# Tracing an antibody interface with a UPF0235 protein

The target is the bacterial UPF0235 protein COU22_03265.

Target sequence: MSIDKKIKVKVIPRSSFSHIEEDLEGNLRVKLKSAPVKGQANQALIEMLAKYYKVSKTQIRIIQGLSSRNKIIKINKTP

Starting antibody Fv, with heavy (HC) and light (LC) chains each numbered sequentially: VH: QVQLVQSGAEVKKPGASVKVSCKAFGYTDDYGYIHWVRQAPGQGLEWVGWIDIAYGWINYAQKFQGRVTMTRDTSISTAYMELSRLRSDDTAVYYCARDDQLLRKLEIWGQGTMVTVSS VL: DIQMTQSPSSVSASVGDRVTIACRASESISDYLNWYQQRPGKAPQLLIYAASYLESGVPSRFSGSGSGTDFTLTINSLQPEDFATYYCQQGRYLRLTFGGGTKLEIK

Co-folded model of the target and the binder:
Amino acid sequence: MSIDKKIKVKVIPRSSFSHIEEDLEGNLRVKLKSAPVKGQANQALIEMLAKYYKVSKTQIRIIQGLSSRNKIIKINKTP
Amino acid sequence: QVQLVQSGAEVKKPGASVKVSCKAFGYTDDYGYIHWVRQAPGQGLEWVGWIDIAYGWINYAQKFQGRVTMTRDTSISTAYMELSRLRSDDTAVYYCARDDQLLRKLEIWGQGTMVTVSS
Amino acid sequence: DIQMTQSPSSVSASVGDRVTIACRASESISDYLNWYQQRPGKAPQLLIYAASYLESGVPSRFSGSGSGTDFTLTINSLQPEDFATYYCQQGRYLRLTFGGGTKLEIK
């Protein structure tokens, strides 16, 4: 049996530094250095989230907003 | 391997301040939250607040606003909680604990620091 | 902040008994509910997370259930080492809140 957590993420590309800010509800604002090039920004996001939540990249999926700055992320964790 | 070790017991007079330290061992993470939780003798657990390790952001329970200050020194992997204008009802064991960030479970606890406030 | 209400505040039971402890949240917290066991003189220890998952090393006689606002912790076939105080804690929001605790005593 696995745990699925959905998180709202707003991506701010072309930032001068990488940064994760979490609100009180657990939703994120993520600043990325990378330009919003197809696939590269999403890959950078997944790498940052994997490090932040201490999970593997394969446990993270963008389930909504693949081409949008406003995304819904699903994290699957097997106990 | 991962543990939190707190500073020793303190005895204080009313009106004084106390600063408790919480040193992390075995951590290599860039992110995380240290929570402070207290427990008065014979009483339940009371959340005091948290500090974000990466950026130093804080959030305090309303009851402690204006009296508590949380800081951290990342160079020595240590978080601090300072409580000012102490009263006898601040007598408690003060714990630091680390959450897992995903489920907000407090999986690692310090051993606790007894703070006694008496005249 | 979310209020967490535990009941009963204490329970007397014998070794071998089945014990159920209730925890209620003032608003839905989905299944973000954690349980802790605290033995006298010790720091609390995580017992159950996400309402129903056992922390590593926790005996299978412990189980958790519920979602939304109503949660239970069940101990089947109570053992001498289970006489402790139990706390629920909501993990929906970063501002944590705990239940008032349930002290489990030997009858």
């Amino acid at each position: 049996m696995s745990i699925d957590k959905k998180i709202k993420v707003k991506v701010i590309p072309r930032s001068s530094f990488s940064h994760i800010e979490e609100d009180l509800e657990g939703n994120l604002r993520v600043k990325l250095k990378s330009a919003p090039v197809k696939g590269q920004a999403n890959q950078a996001l997944i790498e940052m989230l994997a490090k932040y939540y201490k999970v593997s990249k394969t446990q993270i999926r963008i389930i909504q907003g693949l081409s949008s700055r406003n995304k819904i992320i699903k994290i699957n964790k097997t106990p | 391997q991962v543990q939190l070790v707190q500073s020793g017991a303190e005895v204080k007079k009313p009106g004084a301040s106390v600063k408790v330290s919480c040193k992390a061992f075995g951590y290599t993470d860039d992110y995380g939250y240290i929570h402070w939780v207290r427990q008065a003798p014979g009483q339940g657990l009371e959340w005091v607040g948290w500090i974000d390790i990466a950026y130093g952001w804080i959030n305090y329970a309303q009851k402690f606003q204006g009296r508590v200050t949380m800081t951290r020194d990342t160079s020595i992997s240590t978080a601090y909680m300072e409580l000012s204008r102490l009263r006898s009802d601040d007598t408690a064991v003060y714990y630091c604990a680390r959450d897992d960030q995903l489920l907000r479970k407090l999986e690692i606890w310090g051993q606790g620091t007894m703070v006694t406030v008496s005249s | 902040d979310i209020q967490m209400t535990q009941s009963p505040s204490s329970v007397s039971a014998s070794v071998g008994d089945r014990v159920t402890i209730a925890c209620r949240a003032s608003e839905s917290i989905s299944d973000y509910l954690n349980w802790y066991q605290q033995r006298p003189g010790k720091a609390p220890q995580l017992l159950i997370y996400a309402a129903s998952y056992l922390e590593s090393g926790v005996p299978s006689r412990f189980s958790g259930s519920g979602s939304g606002t109503d949660f239970t912790l069940t101990i089947n076939s109570l053992q001498p080492e289970d006489f402790a105080t139990y706390y629920c804690q909501q993990g929906r929001y970063l501002r944590l809140t705990f239940g008032g605790g349930t002290k489990l005593e030997i009858k």

All structures and outcomes here are computed rather than measured, and real binding may differ.

## The heavy-chain loops and their neighbors

Where HC Y55T/Q101R/L102Y is made, predicted affinity slips below that of the starting design. Originally, HC Tyr55 rests against target His19, HC Gln101 hydrogen-bonds to the backbone of target Tyr52, and HC Leu102 nestles among target Lys5, Tyr53, Ile75 and Lys77. Tyrosine may be too bulky there, but the mutant cannot be placed reliably enough to tell.

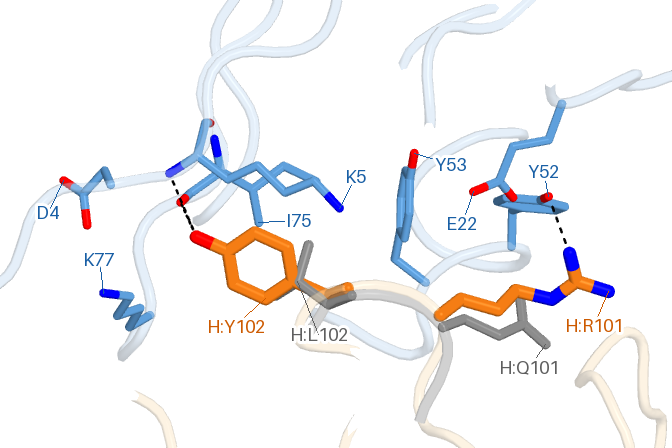
HC L102Y/Q101R near target Lys5, Tyr52 and Tyr53, with old side chains gray, new ones orange and target residues blue. The close-ups each come from a single predicted structure, whose polar contacts are dashed; some don't hold up in repeat predictions, and the text doesn't count them.

Predicted binding with HC D30N/Y55W/Q101Y worsens. Asparagine removes the charge with which HC Asp30 forms a salt bridge to target Lys51, while larger side chains replace the partners of target His19 and Tyr52. The resulting binding geometry is uncertain, so the new contacts are unknown.

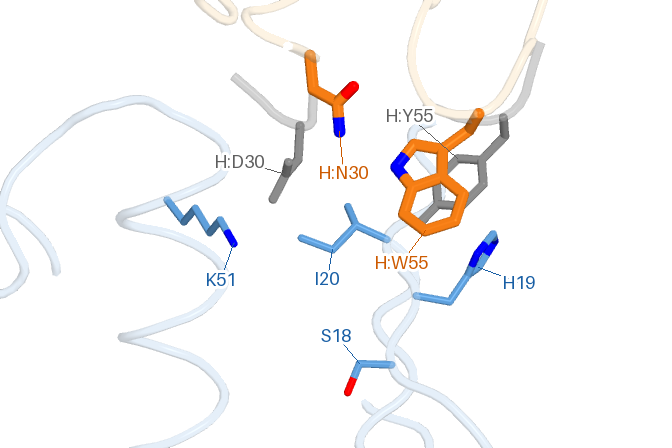
HC Y55W/D30N, laid onto the earlier pose, near target His19 and Lys51.

Provided HC R104G and LC R95I are present, the binder's hold is expected to loosen. Glycine cannot reproduce the salt bridge from HC Arg104 to target Glu22, and LC Arg95 previously lay against target Leu24. Either change could matter, and no dependable complex emerges.

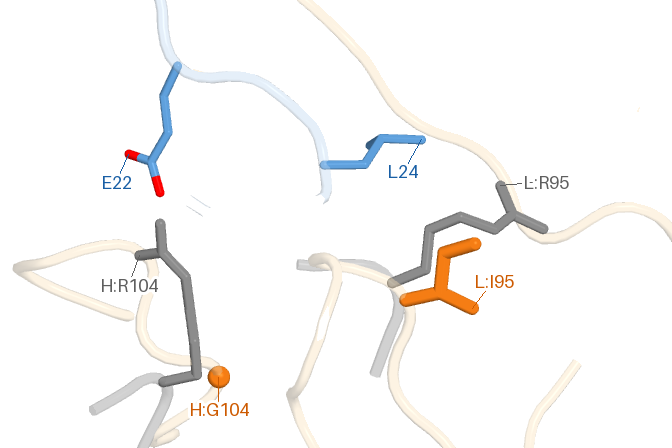
HC R104G and LC R95I, laid onto the earlier pose, beside target Glu22 and Leu24.

As for HC Y33H/Q101I with LC S30D, the binder ends up binding far better in the prediction. HC Tyr33 only grazed target Glu22 and Tyr52, whereas histidine hydrogen-bonds to that glutamate. HC Ile101 trades glutamine's hydrogen bond for packing against target Tyr52 and Tyr53, whose rings plausibly suit a nonpolar partner. LC residue 30 makes no lasting contact in either form.

Nearby, HC Tyr31 and HC Arg104 gain hydrogen bonds, while HC Leu102 loses one. No single mutation can take the credit, and all three carry forward as the best design so far.

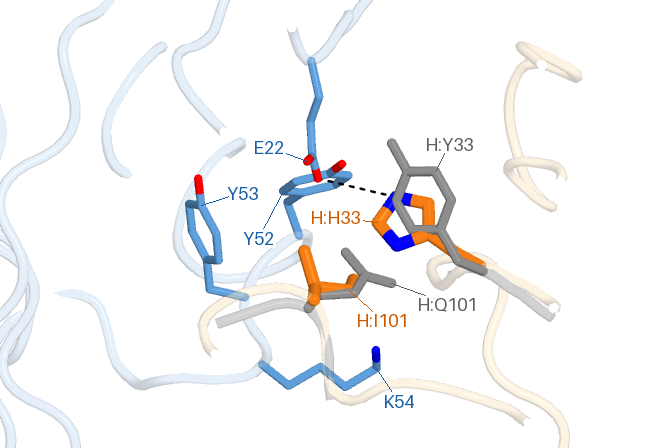
HC Q101I/Y33H with target Glu22, Tyr52 and Tyr53.

## CDR-H3 and the surrounding loops

The mutant combining HC R98S/D100S with LC Y53R is predicted to bind far less tightly than the best design so far. LC Tyr53 covered target Met1, Ile3 and Pro79 and hydrogen-bonded to the backbone of target Ser2. Arginine instead sits near target Lys77, another positive charge, in a different binding orientation. Neither serine engages the target, and any relief from removing HC Arg98 beside target Lys54 appears outweighed.

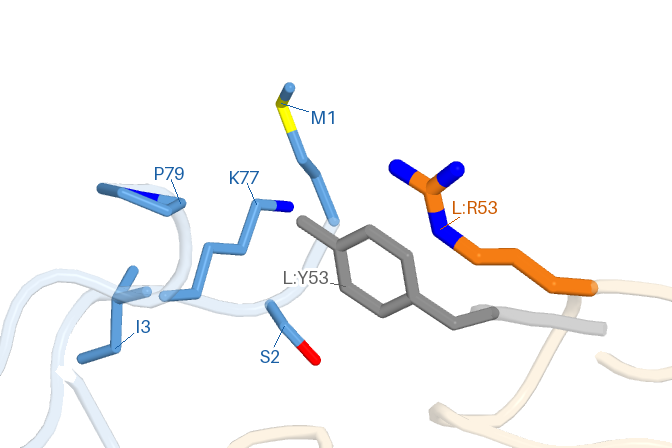
LC Y53R with target Met1, Ile3, Lys77 and Pro79.

Under HC L102V and LC R92F/L94W, computed affinity moves sharply downward. The valine keeps leucine's packing partners, but CDR-L3 loses hydrogen bonds to the backbone of target Leu24 and Glu25. LC Phe92 merely brushes target Lys5, and LC Trp94 leans on target Glu22. The binder shifts, perhaps to accommodate these rings, and HC Tyr31 leaves target Lys51 and Tyr52.

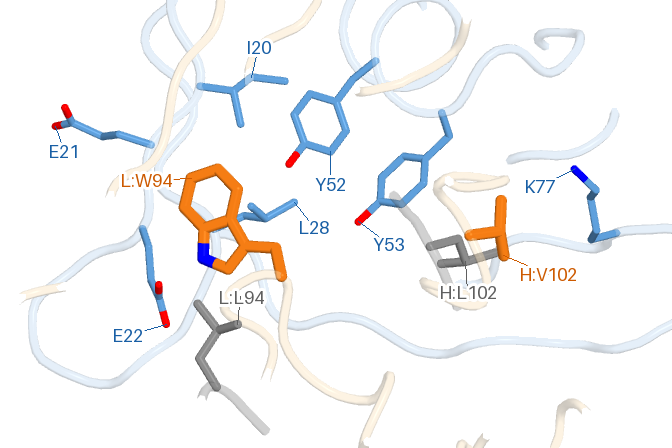
HC L102V and LC L94W with target Glu22, Tyr53 and Lys77.

Where HC H33Y/W57H/R104I is made, predicted affinity falls steeply. These mutations replace two polar partners of target Glu22, along with the tryptophan lying against target Glu21. The mutant has no trustworthy placement, but poorer pairing with this acidic stretch is a reasonable guess.

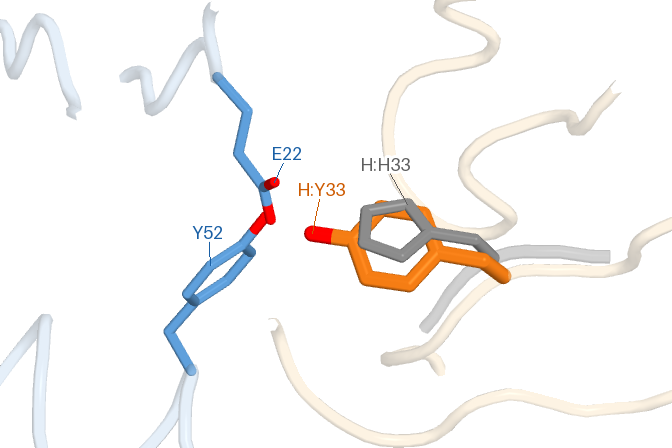
HC H33Y, laid onto the earlier pose, near target Glu22 and Tyr52.

Modelled binding with HC R104K and LC L94S improves. Lysine preserves the salt bridge to target Glu22 but gives up arginine's hydrogen bonds to the backbone of target Asp23 and Leu24. LC Ser94 keeps leucine's packing and backbone bond with target Leu24, and adds hydrogen bonds to target Glu22 and the backbone of target Asp23. A small hydroxyl side chain seems to suit this polar site.

In CDR-H2, HC Trp50 now meets target Glu22, HC Asp52 hydrogen-bonds to target Tyr52, and HC Tyr55 reaches target Met48. Both mutations join the best design so far.

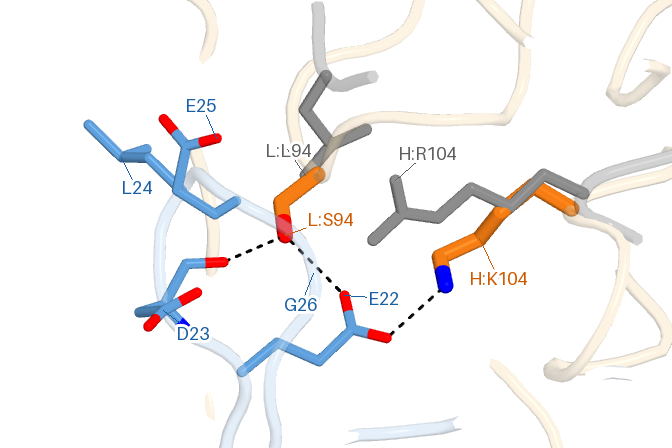
LC L94S and HC R104K with target Glu22, Asp23 and Leu24.

## The light chain and the target's termini

Provided LC Y53F/Y93T is present, the binder's predicted hold stays about the same. Phenylalanine still covers target Met1, Ile3 and Pro79, without the hydrogen bond to target Ser2. LC Thr93 gives up tyrosine's contact with target Glu25 and only skims target Leu24, while LC Tyr49 loses target Pro79. These contacts appear dispensable, but neither mutation is kept.

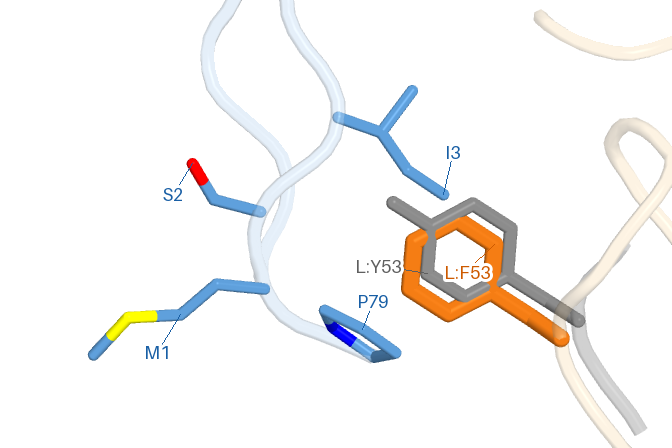
LC Y53F with target Met1, Ser2, Ile3 and Pro79.

As for LC S52A/Y53F, the binder is expected to bind about as well as before. LC residue 52 has no stable target contact either way, and LC Phe53 again preserves the packing, suggesting that tyrosine's hydroxyl adds little. The best design so far is unchanged.

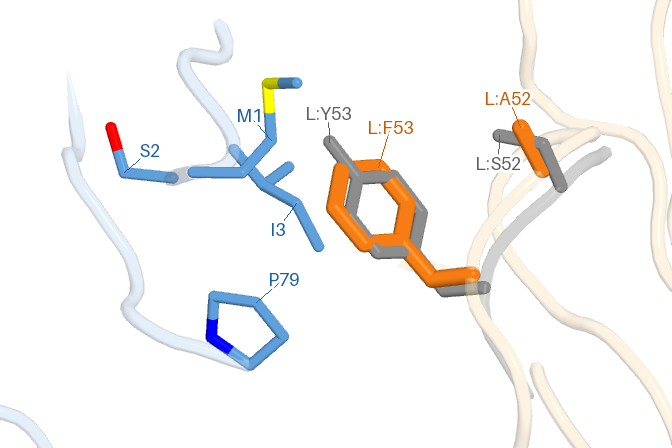
LC Y53F/S52A with target Met1, Ser2, Ile3 and Pro79.

## CDR-H2, CDR-H3 and their light-chain partners

The mutant carrying HC Y55H/D100Y and LC Y32D is predicted to bind much less tightly than the best design so far. HC Tyr55 lay across target His19, Ile20, Met48 and Tyr52, a patch the smaller, more polar histidine fails to engage. HC Tyr100 loses aspartate's faint contact with target Lys77. LC Asp32 stays against target Lys5 and adds a salt bridge, apparently too little compensation.

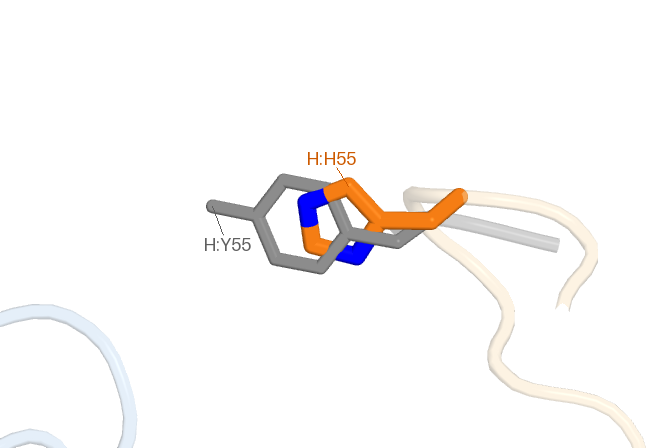
HC Y55H, with the old binder laid onto the new pose and no target residue close enough to draw.

Under HC D52I/L102I and LC Y93R, modelled affinity moves far downward. HC Ile52 cannot make aspartate's hydrogen bond to target Tyr52. HC Ile102 loses target Ile7 and Ile75, perhaps because branching closer to the backbone fits this site poorly. New salt bridges, from LC Arg93 to target Glu25 and HC Asp100 to target Lys77, do not rescue the mutant.

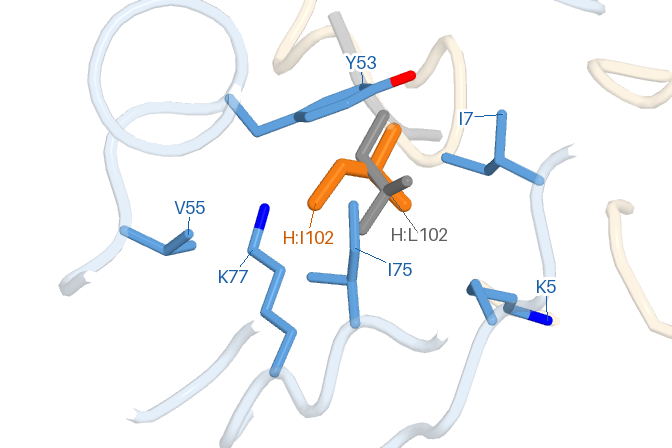
HC L102I with target Lys5, Ile7, Tyr53, Ile75 and Lys77.

Where LC Y32W/S94L is made, predicted affinity slips. Tryptophan lies against target Lys5 as tyrosine did, while restoring leucine removes serine's hydrogen bonds to target Glu22 and Asp23. HC Asp52 also loses its bond to target Tyr52. This supports a role for the serine without isolating it.

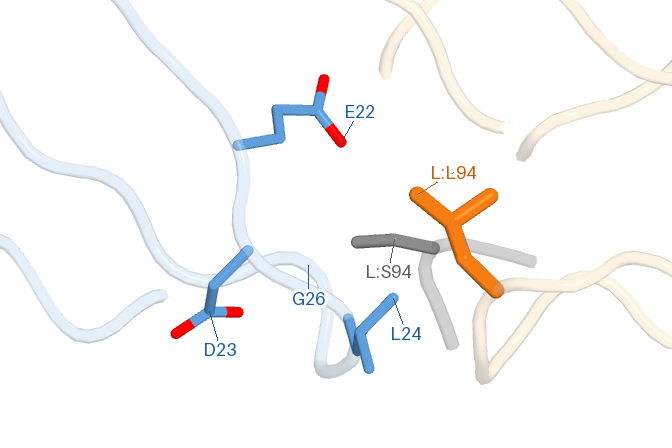
LC S94L with target Glu22, Asp23 and Leu24.

Computed binding with HC L103V/K104N and LC R95E worsens greatly. HC Leu103 touched target Ile3 and Lys5, whereas the shorter valine meets target Lys77. Neutral HC Asn104 loses the salt bridge to target Glu22. LC Glu95 loses arginine's contact with target Leu24, possibly repelled by the acidic residues around it.

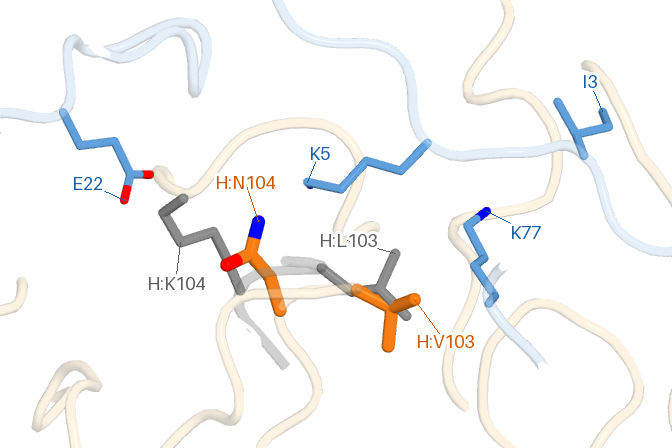
HC L103V/K104N with target Ile3, Lys5, Glu22 and Lys77.

Provided HC D52N/D100P is present, the binder's hold is expected to loosen considerably. Although similar to aspartate in size, HC Asn52 loses the hydrogen bond to target Tyr52, which may prefer a charged acceptor. HC Pro100 lacks aspartate's glancing contact with target Lys77 and could distort CDR-H3. HC Tyr31 also loses its packing against target Lys51 and Tyr52.

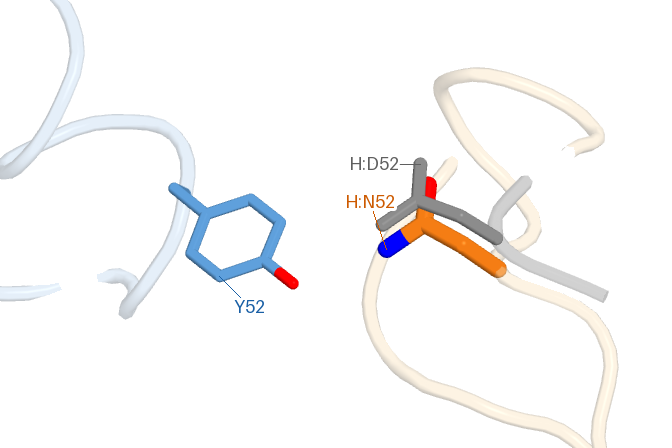
HC D52N beside target Tyr52.

## The whole interface

The best design overall carries HC Y33H/Q101I/R104K and LC S30D/L94S. Its interface is confidently modelled, and it is predicted to bind far better than the start.

Final sequence: VH: QVQLVQSGAEVKKPGASVKVSCKAFGYTDDYGHIHWVRQAPGQGLEWVGWIDIAYGWINYAQKFQGRVTMTRDTSISTAYMELSRLRSDDTAVYYCARDDILLKKLEIWGQGTMVTVSS VL: DIQMTQSPSSVSASVGDRVTIACRASESIDDYLNWYQQRPGKAPQLLIYAASYLESGVPSRFSGSGSGTDFTLTINSLQPEDFATYYCQQGRYSRLTFGGGTKLEIK

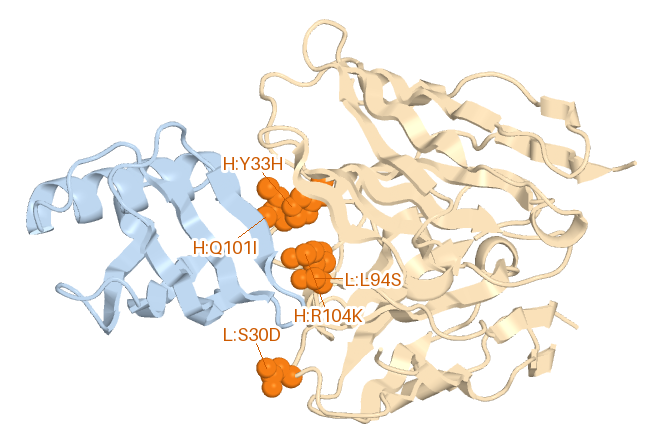
The final complex, with the target pale blue, the binder pale orange and side chains that differ from the start as orange spheres.

The predictions favor a nonpolar CDR-H3 tip: HC Ile101 against target Tyr52 and Tyr53, HC Leu102 reaching target Ile7 and Ile75, and HC Leu103 against target Ile3. Target Tyr52 also takes hydrogen bonds from HC Asp52 and, in the final complex, HC His33, with aromatic packing from HC Tyr31 and HC Tyr55.

Around target Glu22, they favor a positive charge at HC 104 and a small hydrogen-bond donor at LC 94. At the target's termini, either tyrosine or phenylalanine serves at LC 53.

Because the mutations come in groups, the cautions are inferences. The predictions argue against replacing the CDR-H3 leucines, neutralizing HC 52 or HC 104, and giving up close packing in one place for a salt bridge in another.